A nanobody against a Listeria MucBP domain

A glutamine on one of the target's strands sits in the middle of this binding site, with a proline and a tyrosine just before it and a loop just after. The target is a MucBP domain-containing protein from Listeria monocytogenes, and the binder is a nanobody of 124 residues. All structures here are computed, and each change in binding is a model's prediction about the interface rather than a measurement.

Target sequence: TSAKSLSGWTVKTTPNNATGVFTNSKQTVTYVYEKADGAPVTVKYVDADGNELATSDTLNGKIDAPYQTSAKSLSGWTVKTTPNNATGVFTNSTQTVTYVY

Starting nanobody: QVKLEESGGGLVQAGGSLRLSCAASERLSSSNAMAWFRQAPGAEREFVAVITGTGDLPYYADSVKGRFTISRDNAKVTVYLQMNNLKREDTAVYFCAVTVGNGGLLKSENYDYWGQGTQVTVSS

Here is the predicted structure of the unmutated complex.
Amino acid sequence: TSAKSLSGWTVKTTPNNATGVFTNSKQTVTYVYEKADGAPVTVKYVDADGNELATSDTLNGKIDAPYQTSAKSLSGWTVKTTPNNATGVFTNSTQTVTYVY
Amino acid sequence: QVKLEESGGGLVQAGGSLRLSCAASERLSSSNAMAWFRQAPGAEREFVAVITGTGDLPYYADSVKGRFTISRDNAKVTVYLQMNNLKREDTAVYFCAVTVGNGGLLKSENYDYWGQGTQVTVSS
Repeated sequence: TSAKSLSGWTVKTTPNNATGVFTNSKQTVTYVYEKADGAPVTVKYVDADGNELATSDTLNGKIDAPYQTSAKSLSGWTVKTTPNNATGVFTNSTQTVTYVY
Repeated sequence: QVKLEESGGGLVQAGGSLRLSCAASERLSSSNAMAWFRQAPGAEREFVAVITGTGDLPYYADSVKGRFTISRDNAKVTVYLQMNNLKREDTAVYFCAVTVGNGGLLKSENYDYWGQGTQVTVSS
């Protein structure tokens, strides 16, 4: 049999110590699945003109795993608004969380 | 500096229930997620549940989904884990954790403050 396609999941090949599956007359074929890696979430810290005020952060996780972000404390600056995607989940699409100061 | 204190652990028969509490030493901001992790003997610490800072949205490990419920009080100083239909494999030390930084919430390395742990033992 062959692996089935599962949305938000990826097939891992069987470990090499399961190679008996290829020649096994019992037809024991084991497919191991795990959640697929999501696209990265980038956290940016900018002024009102879009100029970078601090180094961006990159967050990684599996699809549907939750993430959290926080504003950085920057001397001489205050956060103007918290972005509406400051918390959320990783998806298969890149996401940008932007804190404007 | 935040201190976390867990309580509510103990010995319980399979199928039973326990409620864990974790109290923070000070009020946490709305952006601080609070989570439970557990560690069985000889195993790595594993994610159990998290409640997000913003929106108070719960997320659960597949192994506990439908049996455990995480909640948090309005003051965001106490997080609870209601554990129902307990199984022998739920036996572990349960740790409360809080993150103040950025990151995925399923990874223990992204949590900044940890409690001492409370033992939960499920007998057959």

Numbering runs sequentially along each chain, not by an antibody scheme. The glutamine is the target's Gln68. At the start, the nanobody reaches the site mainly through its third binding loop, CDR3, with further contacts from CDR1 and CDR2. Each trial mutates the current lead, the best design so far, and is compared with it.

What does G103L do in the nanobody's CDR3? It is expected to reduce affinity, and the starting design remains the current lead. Gly103 forms a backbone-to-backbone hydrogen bond with the target's Gln68, whereas the leucine variant cannot be placed on the target with confidence. Glycine lets two chains approach closely and permits unusual backbone angles, so leucine may crowd the contact or strain the loop.

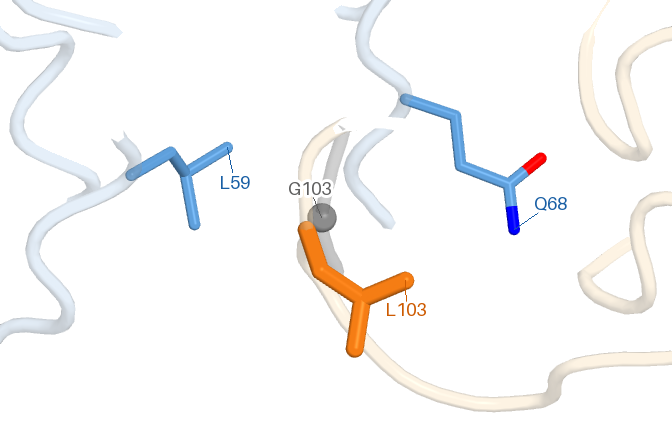
G103L, with the old residue in gray, the new one in orange, and the target's Leu59 and Gln68 in blue. Throughout, dashed lines are the polar contacts of just the one model drawn; a bond that most other predictions lack is treated as absent in the text.

How does L105E, further along CDR3, fare? This variant ranks lower and is dropped. Leu105 lies against the target's Pro66, Tyr67 and Gln68, and its backbone hydrogen-bonds to that of Pro66. With glutamate, no reliable complex is predicted. A likely reason is that proline and tyrosine rings offer little to repay a charged group for leaving water.

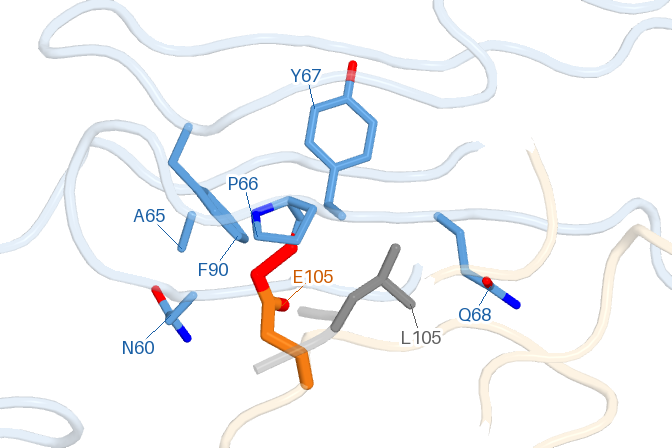
L105E with target residues Pro66, Tyr67 and Gln68.

What follows from T54A in CDR2? The ranking is about the same, so the current lead stays. Thr54 only grazes the target's Thr87, and alanine does likewise. The hydroxyl and methyl groups that are removed seem to contribute little at this edge of the site.

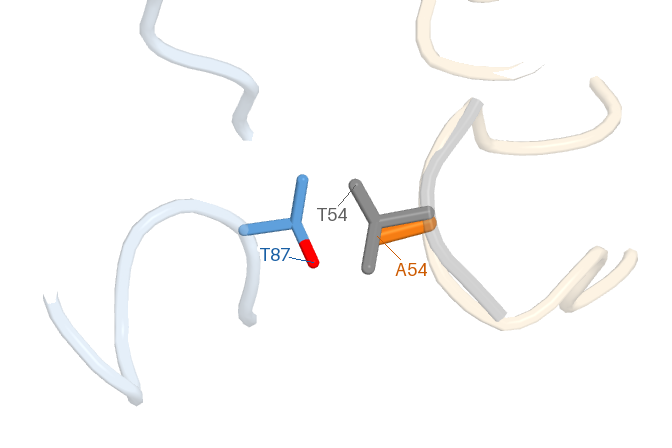
T54A beside the target's Thr87.

And V50M, also in CDR2? The mutation is expected to reduce affinity and is not kept. Val50 has only a marginal contact with the target's Pro66, yet methionine leaves the binding arrangement uncertain. So faint a contact does not explain the result, though a longer side chain might displace neighboring parts of the nanobody.

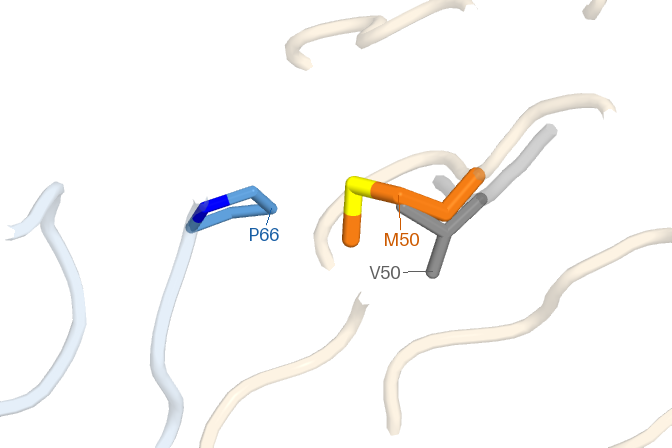
V50M near the target's Pro66.

What is the effect of G101P in CDR3? It ranks lower, leaving the current lead in place. The backbone of Gly101 hydrogen-bonds to the target's Gln68, while the proline variant has no dependable predicted position on the target. Proline lacks a backbone NH and restricts the chain's angles, and either feature could upset a loop that makes its contacts through the backbone.

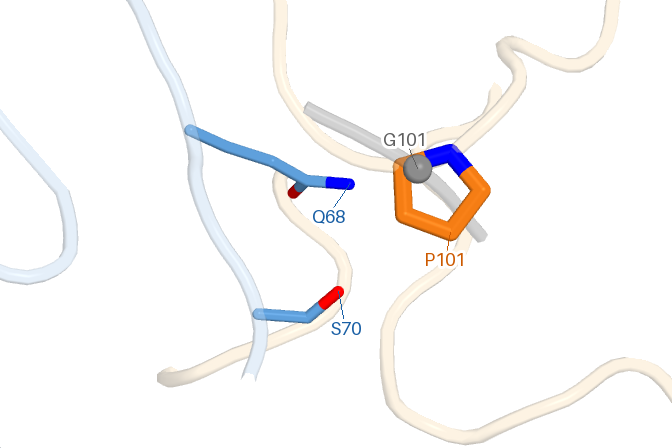
G101P with the target's Gln68 and Ser70.

How does S31T in CDR1 compare? Predicted affinity is essentially unchanged, and serine stays. Both residues hydrogen-bond to the target's Gln68 through their backbone. Threonine, larger by a methyl group, also rests against the target's Ser70, but an added contact need not bring a better ranking.

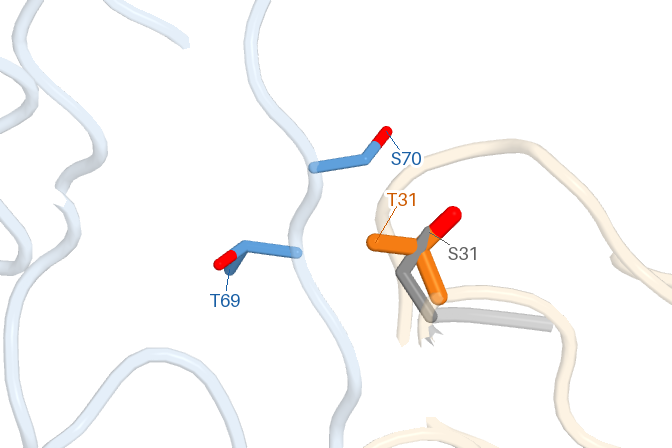
S31T beside the target's Thr69 and Ser70.

What happens with N102Q in CDR3? It ranks about level with the current lead and is not adopted. Asn102 hydrogen-bonds to the target's Tyr45 and Asp57 and to the backbone of Ser70, while nestling against Leu59 and Thr69. Glutamine keeps all of this. It carries the same amide, able to donate and accept hydrogen bonds, and the site apparently accommodates the extra length.

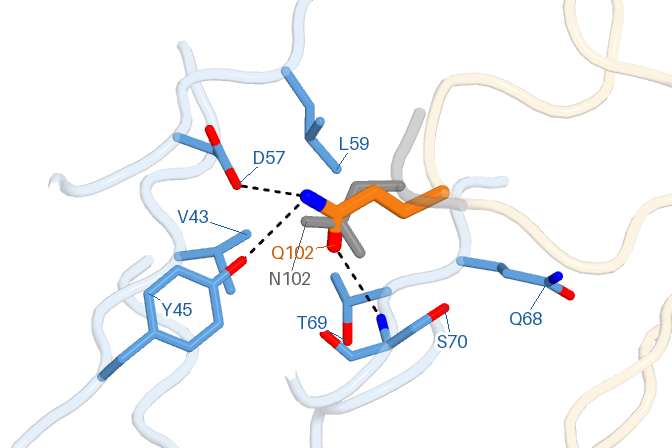
N102Q among the target's Tyr45, Asp57, Leu59, Thr69 and Ser70.

What does A33Y bring to CDR1? A lower ranking, so alanine is retained. Ala33 makes a backbone hydrogen bond to the target's Gln68, and with tyrosine the two proteins no longer come together in a trustworthy model. Where the backbone lies this close to the target, there may be no room for an aromatic ring.

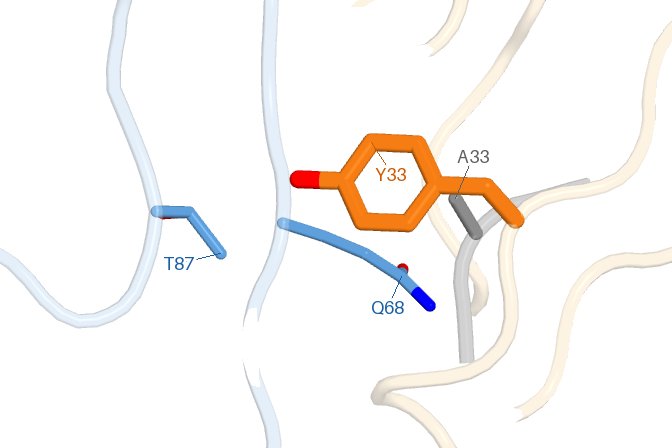
A33Y with the target's Gln68 and Thr87.

How does Y59W in CDR2 turn out? No clear change in affinity is expected, and the current lead stands. The nanobody's Tyr59 lies against the target's Pro66 and Val89. Tryptophan keeps these contacts and extends to Asp64. Aromatic rings sit well against proline, and either ring seems adequate here.

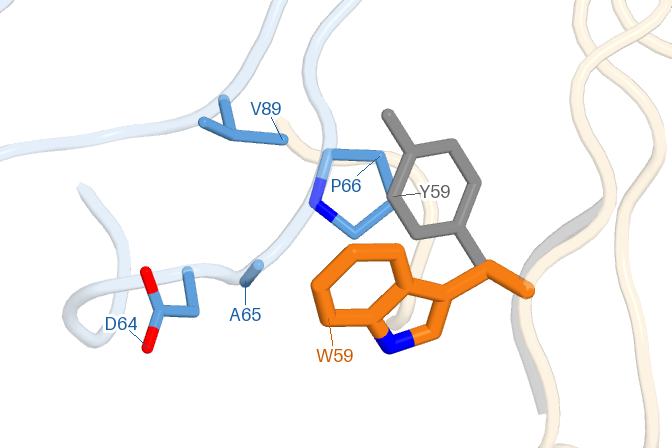
Y59W with the target's Asp64, Pro66 and Val89.

What about T99L, near the start of CDR3? This mutation is expected to enhance affinity, and the variant becomes the current lead. Thr99 only brushes the target's Gln68, whereas Leu99 hydrogen-bonds to it through the backbone. Leucine's side chain cannot make such a bond, so the effect is probably indirect: it may settle the loop in a position that presents the backbone better.

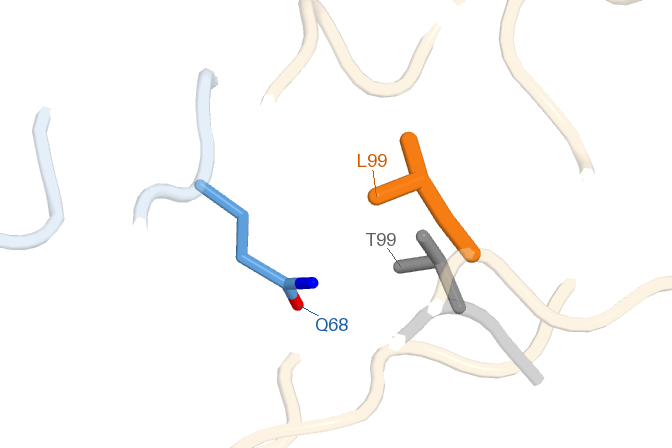
T99L beside the target's Gln68.

With Leu99 in place, what does G103I do? It ranks far lower and is discarded. Gly103 pairs its backbone with that of the target's Gln68, but isoleucine yields no credible complex. Like leucine it adds bulk, and it branches right next to the backbone. Together these trials suggest that the position has little space for a side chain or needs glycine's flexibility.

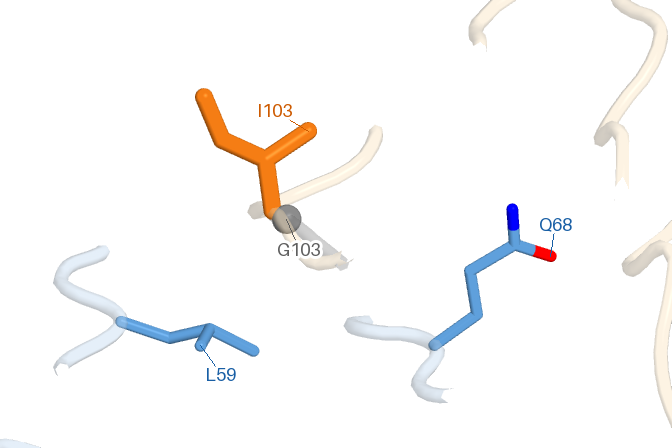
G103I with the target's Leu59 and Gln68.

Where does N102T leave the design? Its rank is about unchanged, and asparagine stays. Threonine still touches the target's Leu59 and Thr69 and hydrogen-bonds to the Ser70 backbone, but it loses the bonds to Tyr45 and Asp57. Elsewhere, the nanobody's Ala33 and Val100 lose their backbone bonds to the target's Gln68 and Ser70, respectively. The contacts do not explain why this costs so little, but the bonds to Tyr45 and Asp57 appear dispensable.

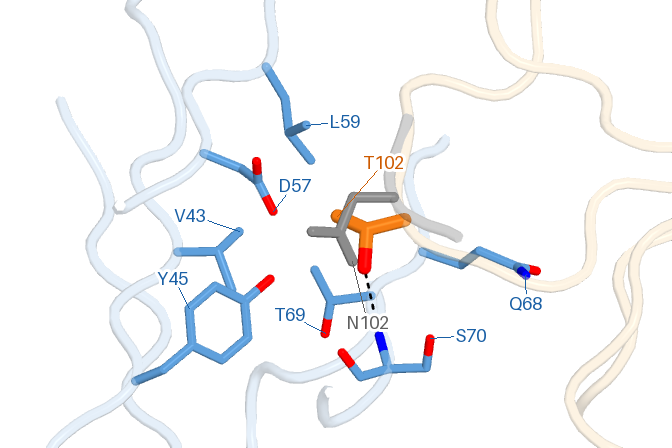
N102T among the target's Tyr45, Asp57, Leu59, Thr69 and Ser70.

What comes of T52V in CDR2? The variant ranks higher and takes over as the current lead, carrying Val52 along with Leu99. Thr52 has no consistent contact with the target, while valine sits against its Thr87. The nanobody's Leu99 also gains a packing contact with the target's Gln68. Valine has nearly threonine's shape, with a methyl in place of the hydroxyl, so the benefit plausibly comes from a nonpolar surface that is easier to bury.

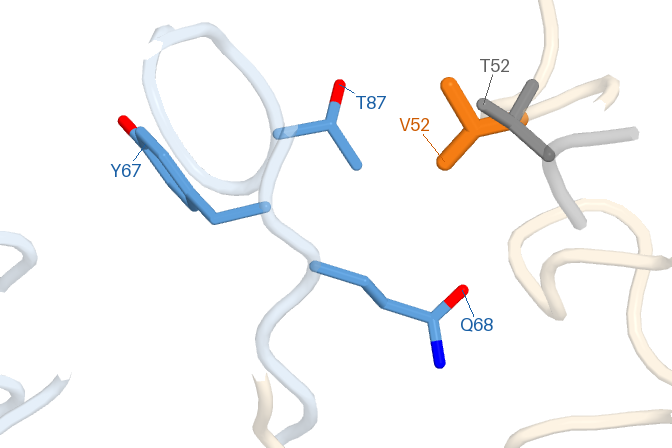
T52V with the target's Tyr67, Gln68 and Thr87.

How do N32E in CDR1 and G104N in CDR3 perform together? The pair is expected to enhance affinity, and both mutations join the current lead. Position 32 just grazes the target's Gln68 before and after. Gly104 only skims the target's Pro66, Tyr67 and Phe90, whereas Asn104 hydrogen-bonds to the backbone of Asn60 and leans against Phe90. An amide suits an available backbone group, which makes this a plausible source of the gain, but neither mutation is tested alone and the credit cannot be divided.

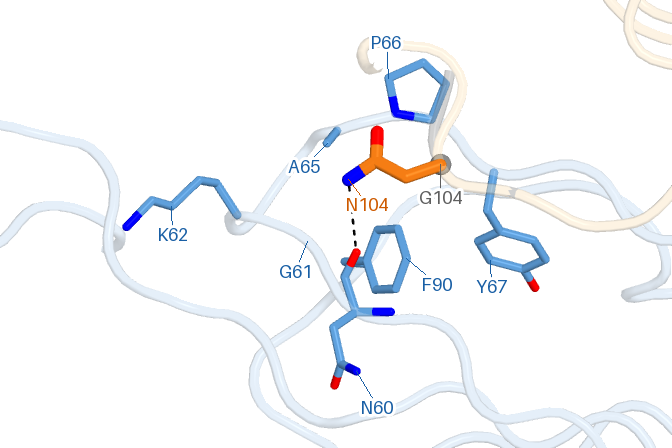
G104N with target residues including Asn60, Pro66, Tyr67 and Phe90.

What does L106F do in CDR3? It ranks much the same, so leucine remains. Leu106 covers the target's Ala65 and Pro66, and phenylalanine covers the same residues. Either hydrophobic side chain seems to serve this small nonpolar patch, and the ring finds no new partner.

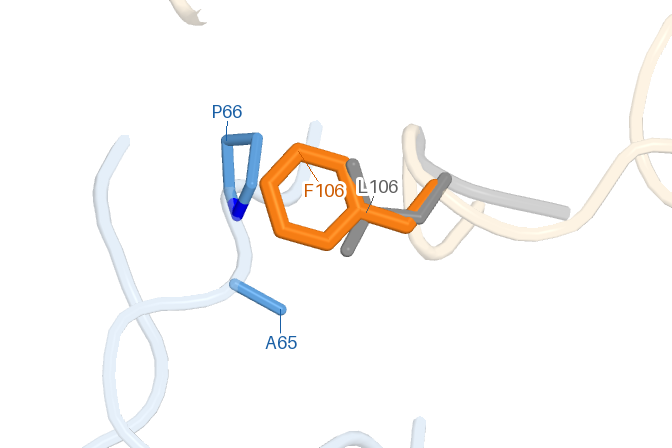
L106F against the target's Ala65 and Pro66.

What is the result of combining N102K and N104L in CDR3? A large reduction in affinity is expected, and neither is kept. In the current lead, Asn102 bonds to the target's Tyr45, Asp57 and Ser70, and Asn104 to its Asn60 backbone. The double mutant has no reliably predicted placement. Lysine might seem a match for Asp57, but it may be too long or hard to bury near the target's Leu59, and leucine has no side-chain group to bond with Asn60. Either mutation, or both, could be responsible.

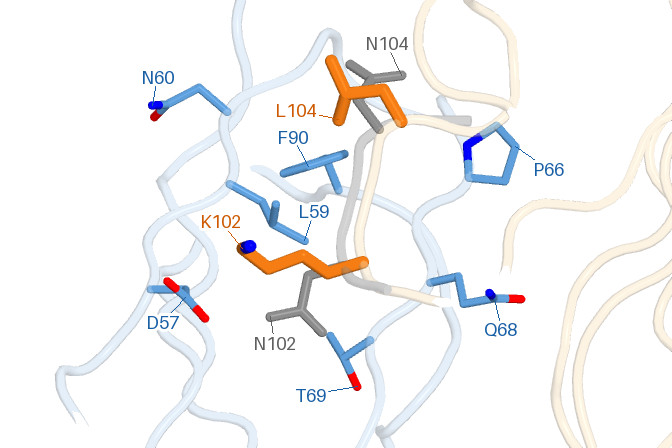
N102K and N104L with target residues including Asp57, Leu59, Asn60 and Phe90.

How does V100Y in CDR3 rank? It comes out about even, and the current lead is unchanged. Valine and tyrosine both hydrogen-bond through their backbone to the target's Ser70. The ring adds no steady contact, suggesting that this side chain has room but little role in the interface.

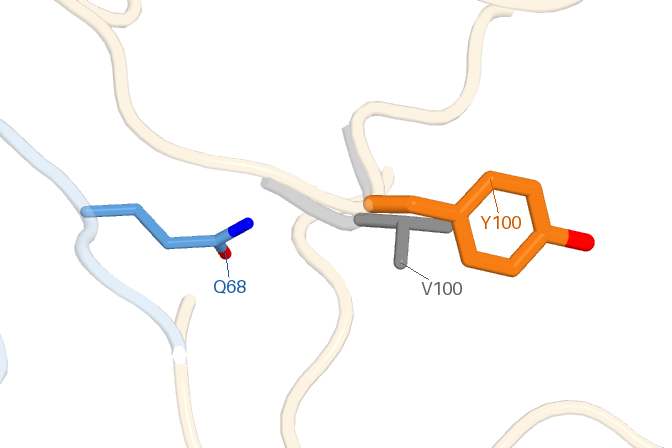
V100Y near the target's Gln68.

What happens when L105M and L106Y are made together in CDR3? The variant ranks lower and is set aside. Met105 keeps leucine's backbone bond to the target's Pro66 and its contacts with Pro66, Tyr67 and Gln68, and Tyr106 still covers Ala65 and Pro66. The nanobody's Val100 even gains a backbone bond to the target's Gln68. The contacts therefore do not account for the drop. Methionine's flexibility or tyrosine's hydroxyl could carry a cost, but this trial cannot separate them.

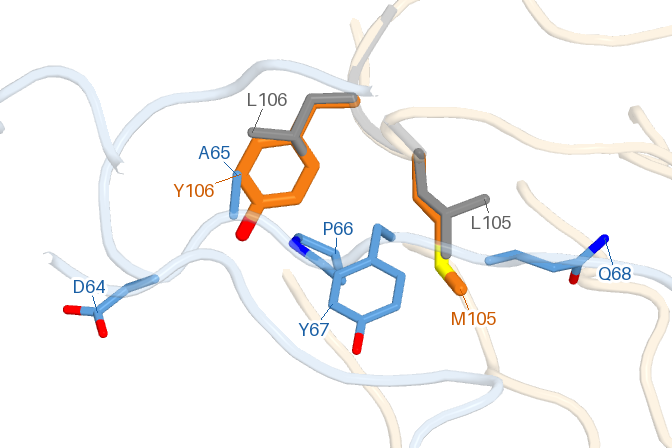
L105M and L106Y along the target's Asp64 to Gln68.

The best design overall carries N32E, T52V, T99L and G104N. It ranks far higher than the starting nanobody, and its interface is predicted with confidence.

Final nanobody: QVKLEESGGGLVQAGGSLRLSCAASERLSSSEAMAWFRQAPGAEREFVAVIVGTGDLPYYADSVKGRFTISRDNAKVTVYLQMNNLKREDTAVYFCAVLVGNGNLLKSENYDYWGQGTQVTVSS

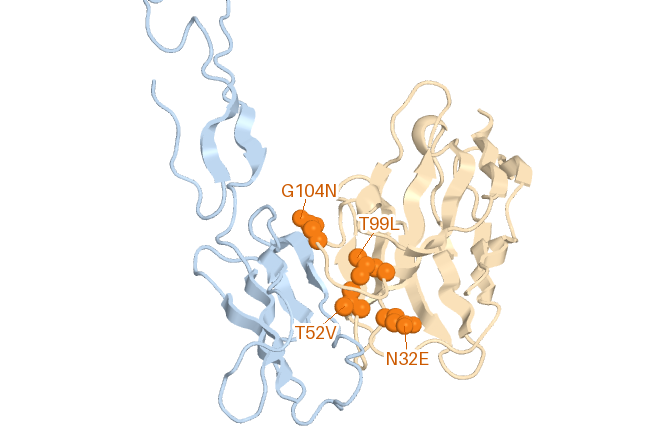
The final complex, with the target in pale blue, the nanobody in pale orange, and side chains that differ from the start as orange spheres.

The predictions favor a binder that meets the target's Pro66 to Ser70 stretch with its own backbone. The target's Gln68 is the hub, bonded to the backbone of the nanobody's Ala33, Leu99, Gly101 and Gly103, while Val100 and Gly101 reach the target's Ser70. Alanine at 33 and glycine at 101 and 103 are preferred to the replacements tried, and leucine does better than threonine at 99.

Around this core, the predictions favor hydrophobic side chains: leucine at 105 along the target's Pro66 and Tyr67, leucine or phenylalanine at 106 over Ala65 and Pro66, an aromatic ring at 59 against Pro66, and valine at 52 against Thr87. Position 102 accepts the neutral polar residues asparagine, glutamine and threonine, all of which touch the target's Leu59 and Thr69 and bond to its Ser70 backbone. Asparagine at 104 reaches the target's Asn60 and Phe90, though its benefit is seen only together with Glu32. Positions 31, 54 and 100 tolerate the changes tried.

The predictions argue against bulk at 33 and 103, proline at 101, methionine at 50 and a negative charge at 105. They also disfavor Lys102 with Leu104, and Met105 with Tyr106, at least as pairs.